The surface that this 93-residue minibinder covers on its target, a Sel1 repeat family protein from Motiliproteus, is mostly helical, with acidic side chains set among tyrosines and aliphatic residues.

Target sequence: MRNAITSLWLGLVLALGSPLGFGQTPDSLSETDMALGYYKPLAEQGGAYAQLTIGEIYMEGAGVKQDLVEAYAWFAVASAQGVDEATAIMEHVYTKLDEAEREQARALAEQYIEHYSAP

Starting binder: MPMDFHSEEPRIALLRWPMRRVRRIKRRLDRARARGGDPDAARLSPSTQAMIQQLLAAVEAALARPGLKPAHRRQLEENAAMLREILEEYRAP

Modelled complex:
Amino acid sequence: MRNAITSLWLGLVLALGSPLGFGQTPDSLSETDMALGYYKPLAEQGGAYAQLTIGEIYMEGAGVKQDLVEAYAWFAVASAQGVDEATAIMEHVYTKLDEAEREQARALAEQYIEHYSAP
Amino acid sequence: MPMDFHSEEPRIALLRWPMRRVRRIKRRLDRARARGGDPDAARLSPSTQAMIQQLLAAVEAALARPGLKPAHRRQLEENAAMLREILEEYRAP
């Protein structure tokens, strides 16, 4: 309850943003920096929907360098917390990784589940 | 006086990510329904339904705030309409 409601609620409140980011967006880097600054602390506190969102940001690679290993790890902790959409996306991301990246992704996912799951 | 970016002009751009996710989910469900197979394959899982319900509640709370610019209100109303539509069409069992 606390994680899902807090993450989504806080995300939406801040997502009612400036017209600058709406219809006349200067570039995806600025919007992505704002989104990371907002969602990453929530994801680190165990917010499952924030974890899903951070994973999507790294998977997309708009405004940050695409990092499928990082994306996989964030999806994995959201999936471990019962977010079904994260599970489906994890499998898709995994098919895009080479063998070395899959090893890294599984190891990082175990670390993220340990550190960033809600108490 | 510090600039509290979060309290002065809510950033609708943060909705980009959850709304894109919901649009992707809807496309998947629409395709499953069009195939005409197992009716349960074209339903929201309980987890996905809960996620969308929470997003809708947050959008509705934002719409209730005073001082919302007309363009922001229109975008929020469009988001809410889509969220309500998917919840009505694809309700979990």
């Amino acid at each position: 309850m606390r994680n899902a409601i807090t993450s989504l609620w806080l995300g939406l409140v801040l997502a009612l943003g400036s017209p600058l980011g709406f219809g006349q967006t200067p570039d995806s880097l600025s919007e992505t920096d704002m989104a990371l600054g907002y969602y990453k602390p929530l994801a680190e506190q165990g917010g499952a929907y924030a974890q899903l969102t951070i994973g999507e940001i790294y998977m997309e690679g708009a405004g940050v360098k695409q990092d499928l290993v990082e994306a996989y790890a964030w999806f994995a902790v959201a999936s471990a917390q019962g977010v079904d959409e994260a599970t489906a996306i994890m499998e898709h991301v995994y098919t895009k990784l080479d063998e070395a990246e899959r090893e890294q992704a599984r190891a990082l996912a175990e670390q993220y589940i340990e550190h960033y799951s809600a108490p | 006086m510090p600039m509290d970016f979060h309290s002065e002009e809510p950033r609708i751009a943060l909705l980009r990510w959850p709304m894109r996710r919901v649009r992707r989910i809807k496309r998947r469900l629409d395709r499953a329904r069009a195939r005409g197979g197992d009716p349960d394959a074209a339903r929201l899982s309980p987890s996905t339904q809960a996620m969308i319900q929470q997003l809708l509640a947050a959008v509705e709370a934002a719409l209730a705030r005073p001082g919302l610019k007309p363009a922001h209100r229109r975008q929020l109303e469009e988001n809410a309409a889509m969220l309500r539509e998917i919840l009505e069409e694809y309700r979990a069992p």

All structures and outcomes here are computed rather than measured, so every effect on binding is a prediction. Each variant makes its replacements in the binder, working from the best design so far.

## Variant 1

Arginine 21, in helix 1, goes to leucine. The arginine lies against target Leu52, hydrogen-bonds to Thr53 and forms a salt bridge with Glu56. Adding this replacement should make binding much weaker. Leu21 keeps only the Leu52 contact, the binder shifts, and polar links to target Tyr49, Asp84 and Glu85 are lost elsewhere. Leucine apparently mimics arginine's hydrocarbon stem but cannot stand in for its charged tip.

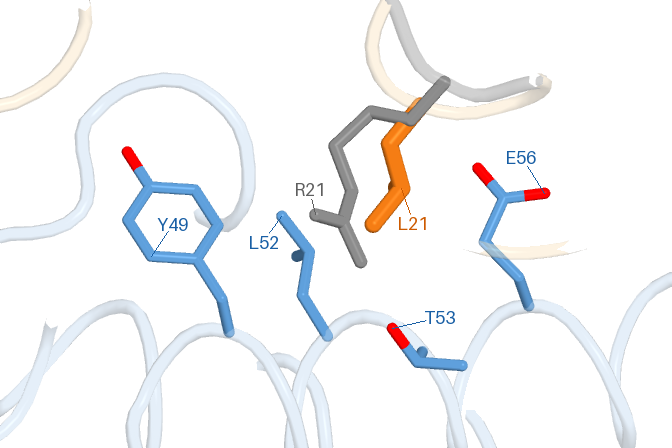
Arginine 21 to leucine near target Tyr49, Leu52, Thr53 and Glu56, with the old side chain gray, the new one orange and target residues blue. The close-ups each come from a single predicted structure, whose polar contacts are dashed; the description keeps to bonds found in a majority of the models.

## Variant 2

Leucine 14 goes to valine, tryptophan 17 to alanine, leucine 55 to phenylalanine and glutamine 75 to glutamate. Leu14 nestles among target Met34, Ala35, Tyr38 and Tyr39, and Trp17 covers target Thr53, Glu56, Ile57 and Glu60. Leu55 grazes target Leu12, while Gln75 makes no lasting contact.

Against the target, the set is predicted to make for an essentially unchanged binder, and it is not kept. Val14 holds the tyrosines, Ala17 hardly reaches the target, and Phe55 and Glu75 stay clear. New contacts from binder Arg16 and Arg20 to target Glu31 may offset the missing ring.

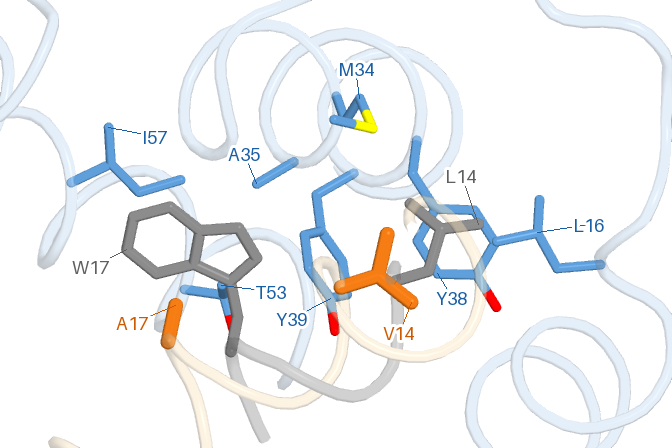
Leucine 14 to valine and tryptophan 17 to alanine, with target Met34, Tyr38, Tyr39, Thr53 and Ile57.

## Variant 3

Arginine 20 goes to tyrosine, serine 45 to proline, methionine 51 to arginine and glutamine 75 to glutamate. Arg20 pairs with target Glu60, Ser45 hydrogen-bonds to target Asp84, and Met51 meets target Tyr49 through packing and a backbone hydrogen bond. Gln75 is off the interface.

Seemingly, this variant's predicted affinity is far lower than that of the best design so far. It has no reliable modeled placement. Removing partners of the acidic residues is a plausible cause, but the replacements cannot be separated.

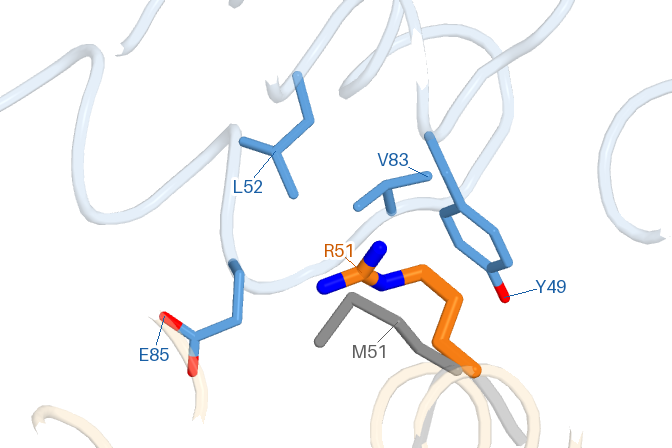
Methionine 51 to arginine, overlaid on the earlier pose, with target Tyr49, Leu52, Val83 and Glu85.

## Variant 4

Alanine 50, which brushes target Tyr49 from helix 2, goes to leucine. Computed verdict: neutral, so alanine stays. Leu50 also only skims the tyrosine, suggesting that the added bulk finds little to bury against.

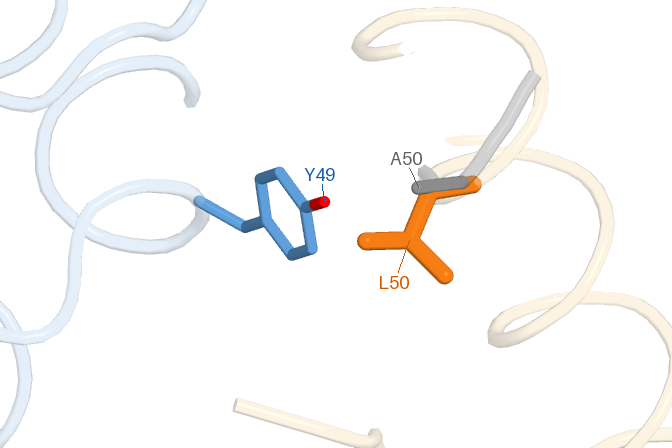
Alanine 50 to leucine beside target Tyr49.

## Variant 5

Leucine 14 goes to isoleucine, arginine 16 to methionine, methionine 51 to glutamine and arginine 65 to tyrosine. Leu14 occupies the patch around target Tyr38, Arg16 pairs with target Glu31, Met51 rests on target Tyr49, and Arg65 has no regular partner. The variant's predicted affinity decreases sharply. Its position on the target is uncertain, so contacts cannot show which replacement is responsible.

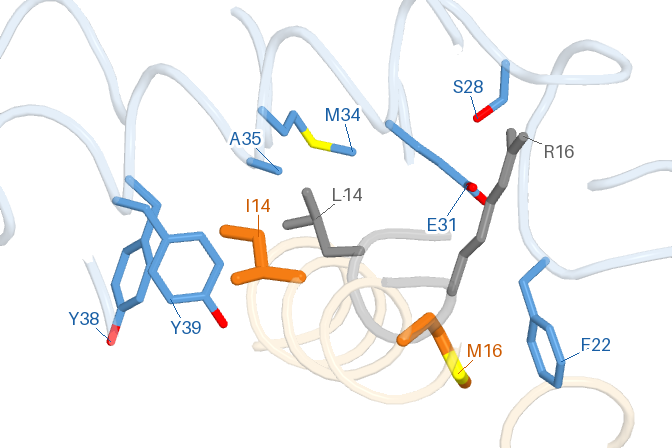
Leucine 14 to isoleucine and arginine 16 to methionine, with target Glu31, Met34, Tyr38 and Tyr39.

## Variant 6

Methionine 51, on target Tyr49, goes to lysine, and alanine 71, off the interface, goes to glutamine. This form is expected to grip the target far less tightly, and no dependable pose emerges. Arginine, glutamine and lysine at position 51 all accompany large losses, which suggests a need for a nonpolar side chain, although none is tested alone.

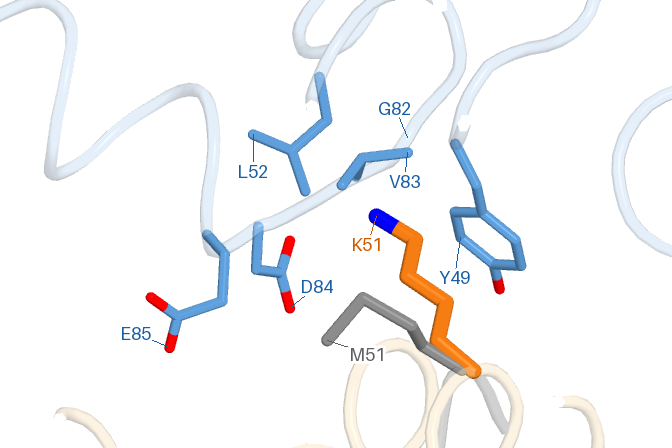
Methionine 51 to lysine, overlaid on the earlier pose, with target Tyr49, Leu52, Asp84 and Glu85.

## Variant 7

Alanine 58, which rests on target Trp9, goes to glutamate. Adding this replacement should make binding little different, and it is not carried forward. The binder shifts and Glu58 meets target Leu8 instead, so this edge of the interface appears adaptable.

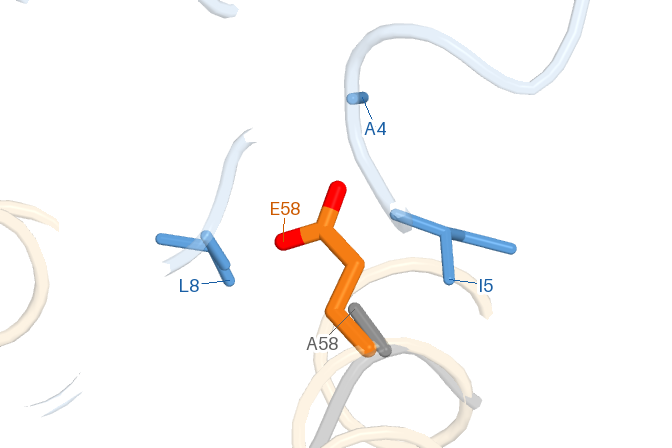
Alanine 58 to glutamate near target Ala4, Ile5 and Leu8, with the old binder overlaid on the new pose.

## Variant 8

Glutamate 9 goes to leucine, proline 10 to histidine, serine 47 to isoleucine and lysine 69 to phenylalanine. Glu9 and Pro10 graze target Leu16 and Val13 respectively, and Lys69 is unengaged. Ser47 sits against target Asp84 and hydrogen-bonds to the backbone of Gly82 and Asp84.

Against the target, these replacements make for a much worse predicted binder, with no trustworthy pose. Isoleucine lacks serine's hydroxyl and may crowd the target loop, though the other changes could contribute.

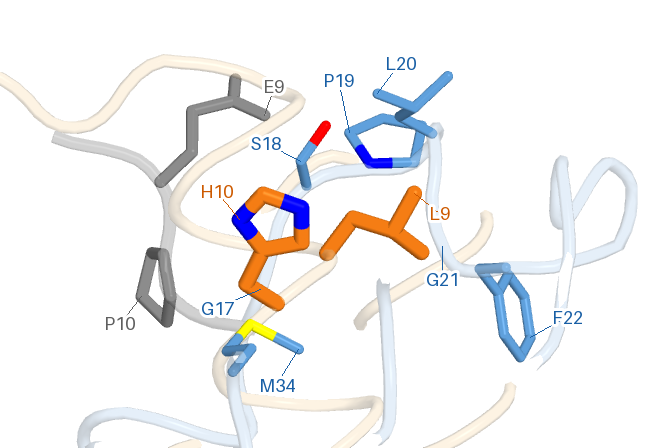
Proline 10 to histidine and glutamate 9 to leucine, overlaid on the earlier pose, with target Gly17 through Phe22 and Met34.

## Variant 9

Arginine 11 goes to valine and alanine 61 to glutamate. Arg11 lightly touches target Val13, Leu14 and Met34, while Ala61 lies outside the interface. Seemingly, the modeled affinity is about that of the best design so far, which stands. Val11 settles against target Leu12 and Leu16, and Glu61 finds no partner. Extra packing on this early stretch of the target appears to add little.

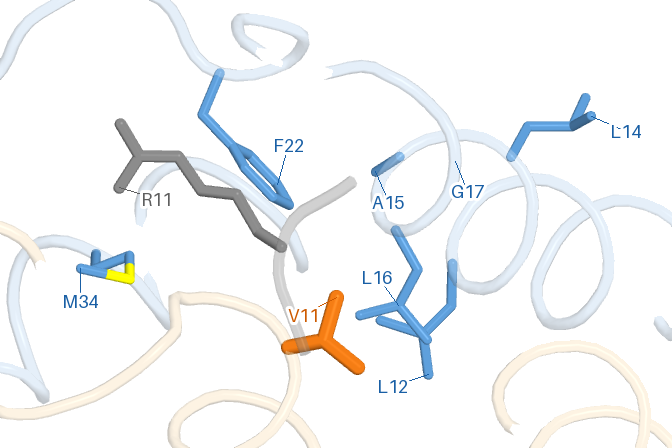
Arginine 11 to valine, with target Leu12, Leu14, Leu16 and Met34.

## Variant 10

Arginine 11 goes to glutamate, alanine 13 to asparagine, leucine 15 to isoleucine and alanine 58 to tyrosine. Arg11 makes only glancing contacts, while Ala13, Leu15 and Ala58 lie against target Glu31, Leu12 and Trp9 respectively.

Computed verdict: a large loss. Asn13 stays on Glu31, but the other new residues disengage, and binder Leu14 leaves target Ala35. The larger residue at position 13 may displace helix 1, though its effect is not isolated.

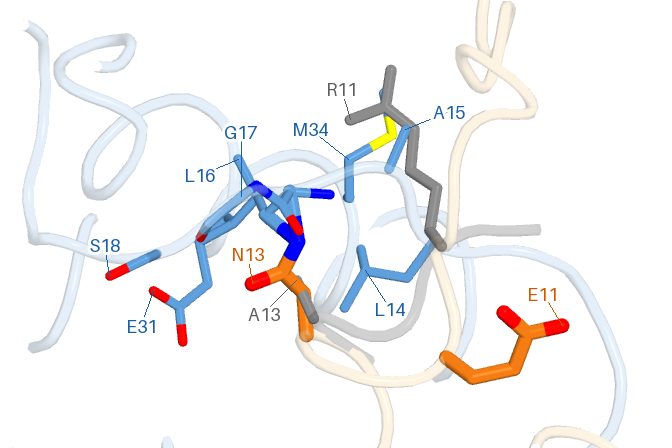
Alanine 13 to asparagine and arginine 11 to glutamate, with target Leu14 through Ser18, Glu31 and Met34.

## Variant 11

Arginine 24, salt-bridged to target Glu56 and Glu85, goes to leucine, and arginine 65, in a loop without lasting target contact, goes to lysine. The variant's computed affinity decreases greatly. Neither new residue engages the target. Since the loop replacement is conservative, the lost charge pairing at position 24 is the likelier cause.

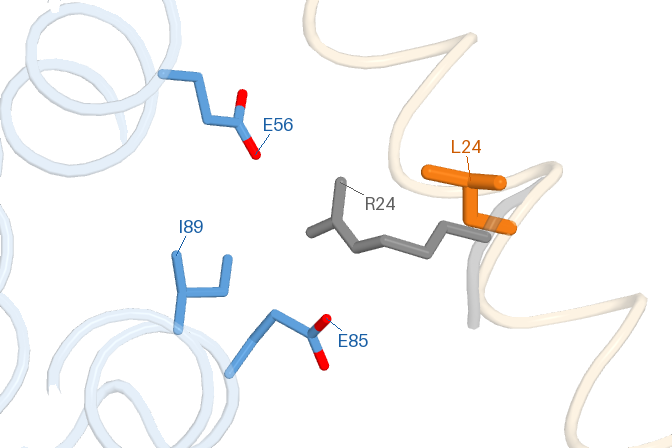
Arginine 24 to leucine, with target Glu56, Glu85 and Ile89.

## Variant 12

Valine 22, a helix 1 residue with no persistent target contact, goes to alanine. The Ala22 form is predicted to grip the target more tightly and becomes the best design so far. Ala22 is also off the interface, but the pose shifts and binder Met51 gains packing against target Leu52 and Glu85. The effect is presumably indirect, perhaps because a smaller side chain lets the helices settle differently.

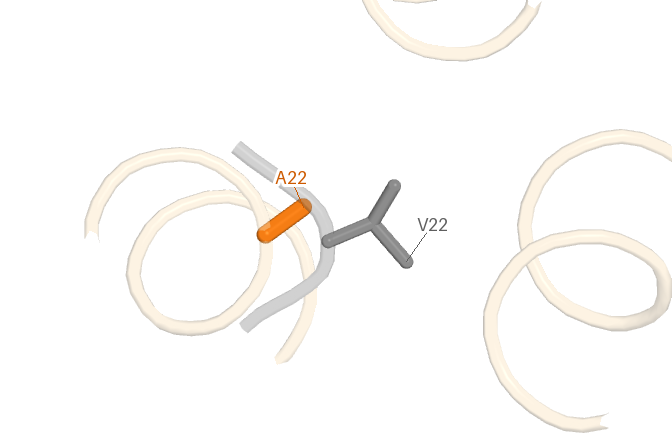
Valine 22 to alanine, with no target residue near enough to draw.

## Variant 13

Arginine 11, now out of contact, goes to glutamate, and arginine 28, paired with target Glu85, goes to leucine. Adding these replacements should make binding much weaker. Neither new residue holds the target, and binder Ser47 slips from target Asp84 toward Tyr49. The broken salt bridge is a likely cause, although Glu11, also present in variant 10, may be unfavorable near an acidic surface.

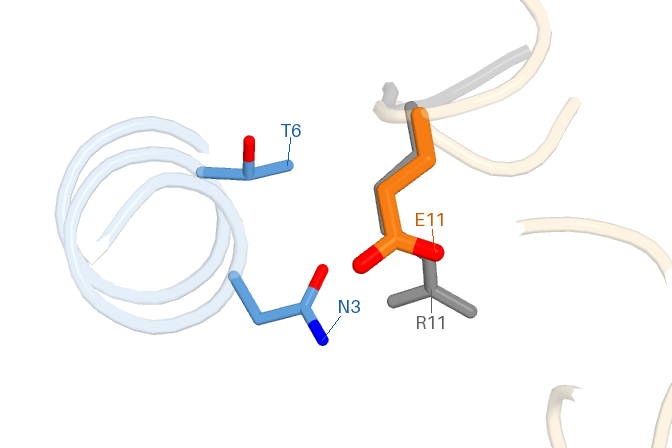
Arginine 11 to glutamate near target Asn3 and Thr6, with the old binder overlaid on the new pose.

## Variant 14

Leucine 14 goes to arginine and serine 47 to asparagine. Leu14 contacts target Met34, Ala35 and Tyr38, with a backbone hydrogen bond to Tyr39, and Ser47 holds the target loop at Gly82 and Asp84.

Against the target, the pair makes for a worse binder in the prediction. Arg14 stays with the tyrosines but leaves Met34 and Ala35. Asn47 bonds to target Gly82 and Tyr49, while binder Thr48 takes up Asp84 and Met51 loses its recently gained packing. The larger polar residues probably fit less closely.

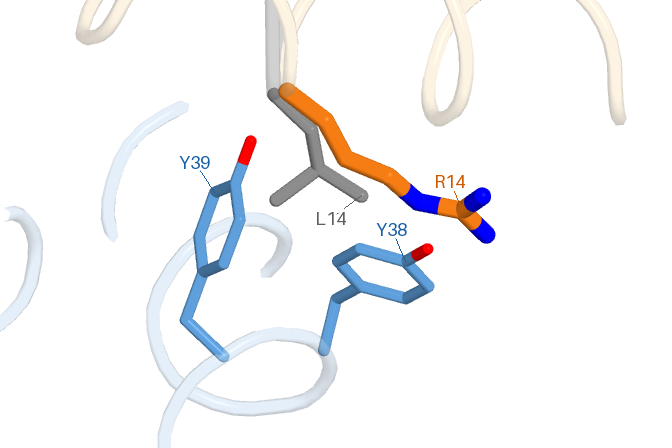
Leucine 14 to arginine near target Tyr38 and Tyr39, with the old binder overlaid on the new pose.

## Variant 15

Arginine 16 goes to tryptophan, isoleucine 25 to asparagine, glutamine 54 to leucine and alanine 58 to glutamine. Arg16 pairs with target Glu31, Ile25 leans on target Glu85 and Gln54 on target Tyr49, and Ala58 is now free.

Seemingly, the predicted affinity falls far below that of the best design so far. Trp16 only grazes the target, Leu54 keeps Tyr49, and Gln58 stays free. Asn25 hydrogen-bonds to Glu85, but binder Arg28 loses its salt bridge there. A neutral hydrogen bond probably cannot repay the charge pairing lost at positions 16 and 28.

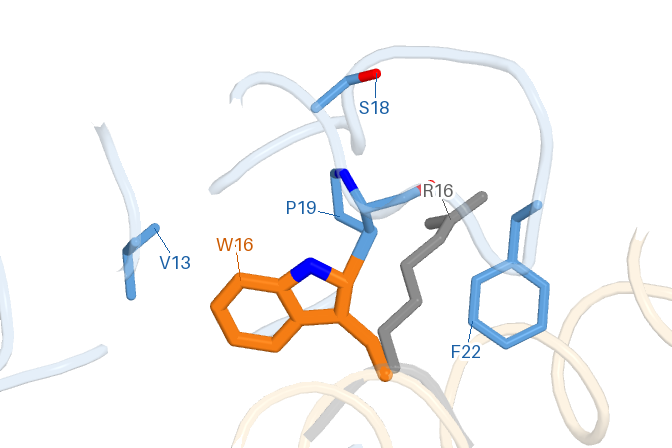
Arginine 16 to tryptophan near target Val13, Ser18, Pro19 and Phe22, with the old binder overlaid on the new pose.

## Variant 16

Proline 10 goes to glutamate, leucine 14 to valine, tryptophan 17 to proline and arginine 20 to lysine. Pro10 and Leu14 share the patch around target Met34, Trp17 spreads across the target between Thr53 and Ala62, and Arg20 pairs with target Glu60.

Computed verdict: neutral, and the set is not kept. Glu10 still meets Met34, Val14 lies on target Tyr38 and Tyr39, and Pro17 retains only Thr53. Lys20 preserves the salt bridge, suggesting that positive charge suffices there. The tryptophan again seems dispensable, at least alongside Val14.

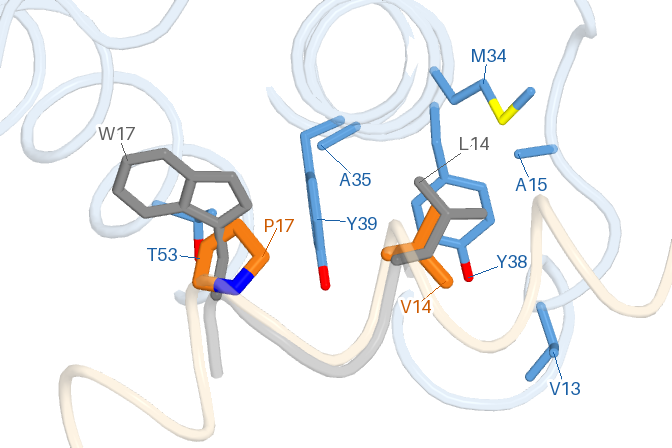
Leucine 14 to valine and tryptophan 17 to proline, with target Met34, Tyr38, Tyr39 and Thr53.

## Variant 17

Proline 2 goes to asparagine, proline 10 to alanine, leucine 14 to valine and alanine 50 to aspartate. Pro2 is unengaged, Pro10 touches target Met34, Leu14 sits by target Met34, Ala35 and Tyr38, and Ala50 skims target Tyr49.

The variant's predicted affinity increases, and all four replacements are carried forward. Asn2 remains free, Ala10 keeps Met34, and Val14 lies on target Tyr38 and Tyr39. Asp50 hydrogen-bonds to Tyr49, while binder Ser47 trades packing for added hydrogen bonds to target Tyr49 and Asp84. A carboxylate can accept a hydrogen bond where the leucine of variant 4 cannot, so this network may help, but no replacement can be credited alone.

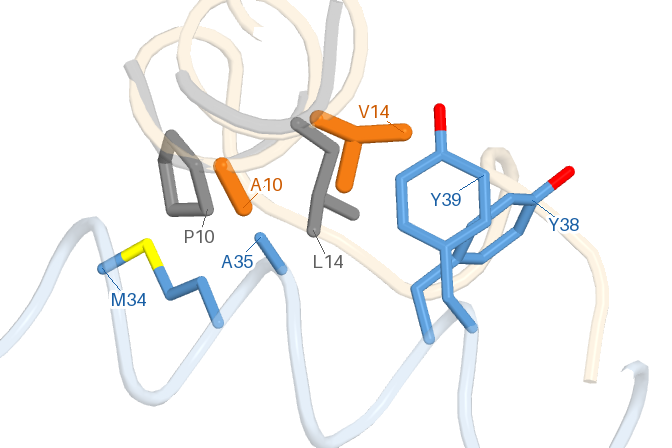
Leucine 14 to valine and proline 10 to alanine near target Met34, Ala35, Tyr38 and Tyr39, with the old binder overlaid on the new pose.

## Variant 18

Histidine 6 goes to leucine and arginine 11 to valine. Neither old residue has a stable target contact. This form is expected to grip the target more tightly, and both replacements are kept.

Leu6 lies against target Tyr38, and the binder's N-terminal loop joins it: Phe5 meets the same ring, Asn2 makes a backbone hydrogen bond to it, and Met1 reaches target Tyr39. Val11 stays clear, and binder Met51 loses its backbone bond to target Tyr49. Burying the Tyr38 ring is the likely benefit, though Leu6 is not tested alone.

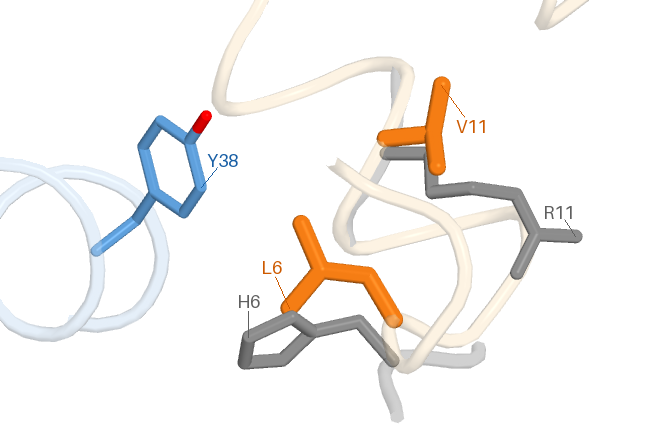
Histidine 6 to leucine and arginine 11 to valine, with target Tyr38.

## The resulting design

Variant 18 is the overall best and is predicted to bind far better than the start. It carries the new residues Asn2, Leu6, Ala10, Val11, Val14, Ala22 and Asp50.

Final binder: MNMDFLSEEAVIAVLRWPMRRARRIKRRLDRARARGGDPDAARLSPSTQDMIQQLLAAVEAALARPGLKPAHRRQLEENAAMLREILEEYRAP

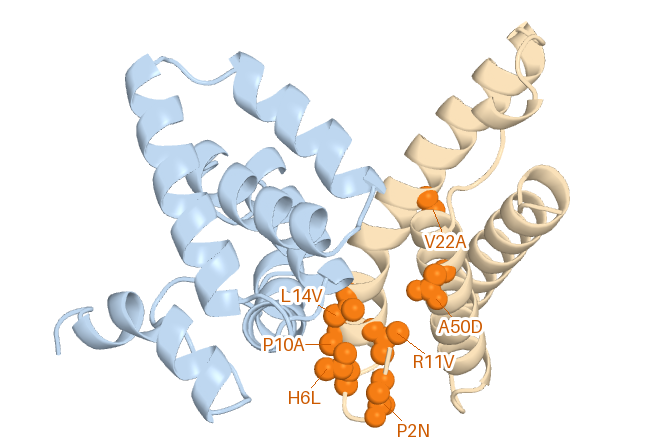
The final complex, with the target pale blue, the binder pale orange and side chains that differ from the start as orange spheres.

## What this target wants

The predictions favor a row of positive side chains along helix 1: Arg16 facing target Glu31, arginine or lysine at position 20 facing target Glu60, and Arg21, Arg24 and Arg28 covering target Glu56 and Glu85. Every variant that removes one of these charges fares far worse, although only position 21 is tested alone.

Around target Met34, Tyr38 and Tyr39, they favor nonpolar cover from binder Leu6 and its loop, with compact residues at positions 10, 13 and 14. Around target Tyr49 and Asp84, they favor short hydrogen-bonding side chains, namely binder Ser45, Ser47 and Asp50, beside a nonpolar Met51. Alanine is preferred to valine at position 22, outside the interface, while the broad contact of Trp17 appears replaceable.

The changes to avoid, on these predictions, are neutralizing the positive row and, less certainly because they come with other replacements, putting a polar or charged residue at position 51, placing glutamate at position 11, or enlarging binder Ala13 or Ser47.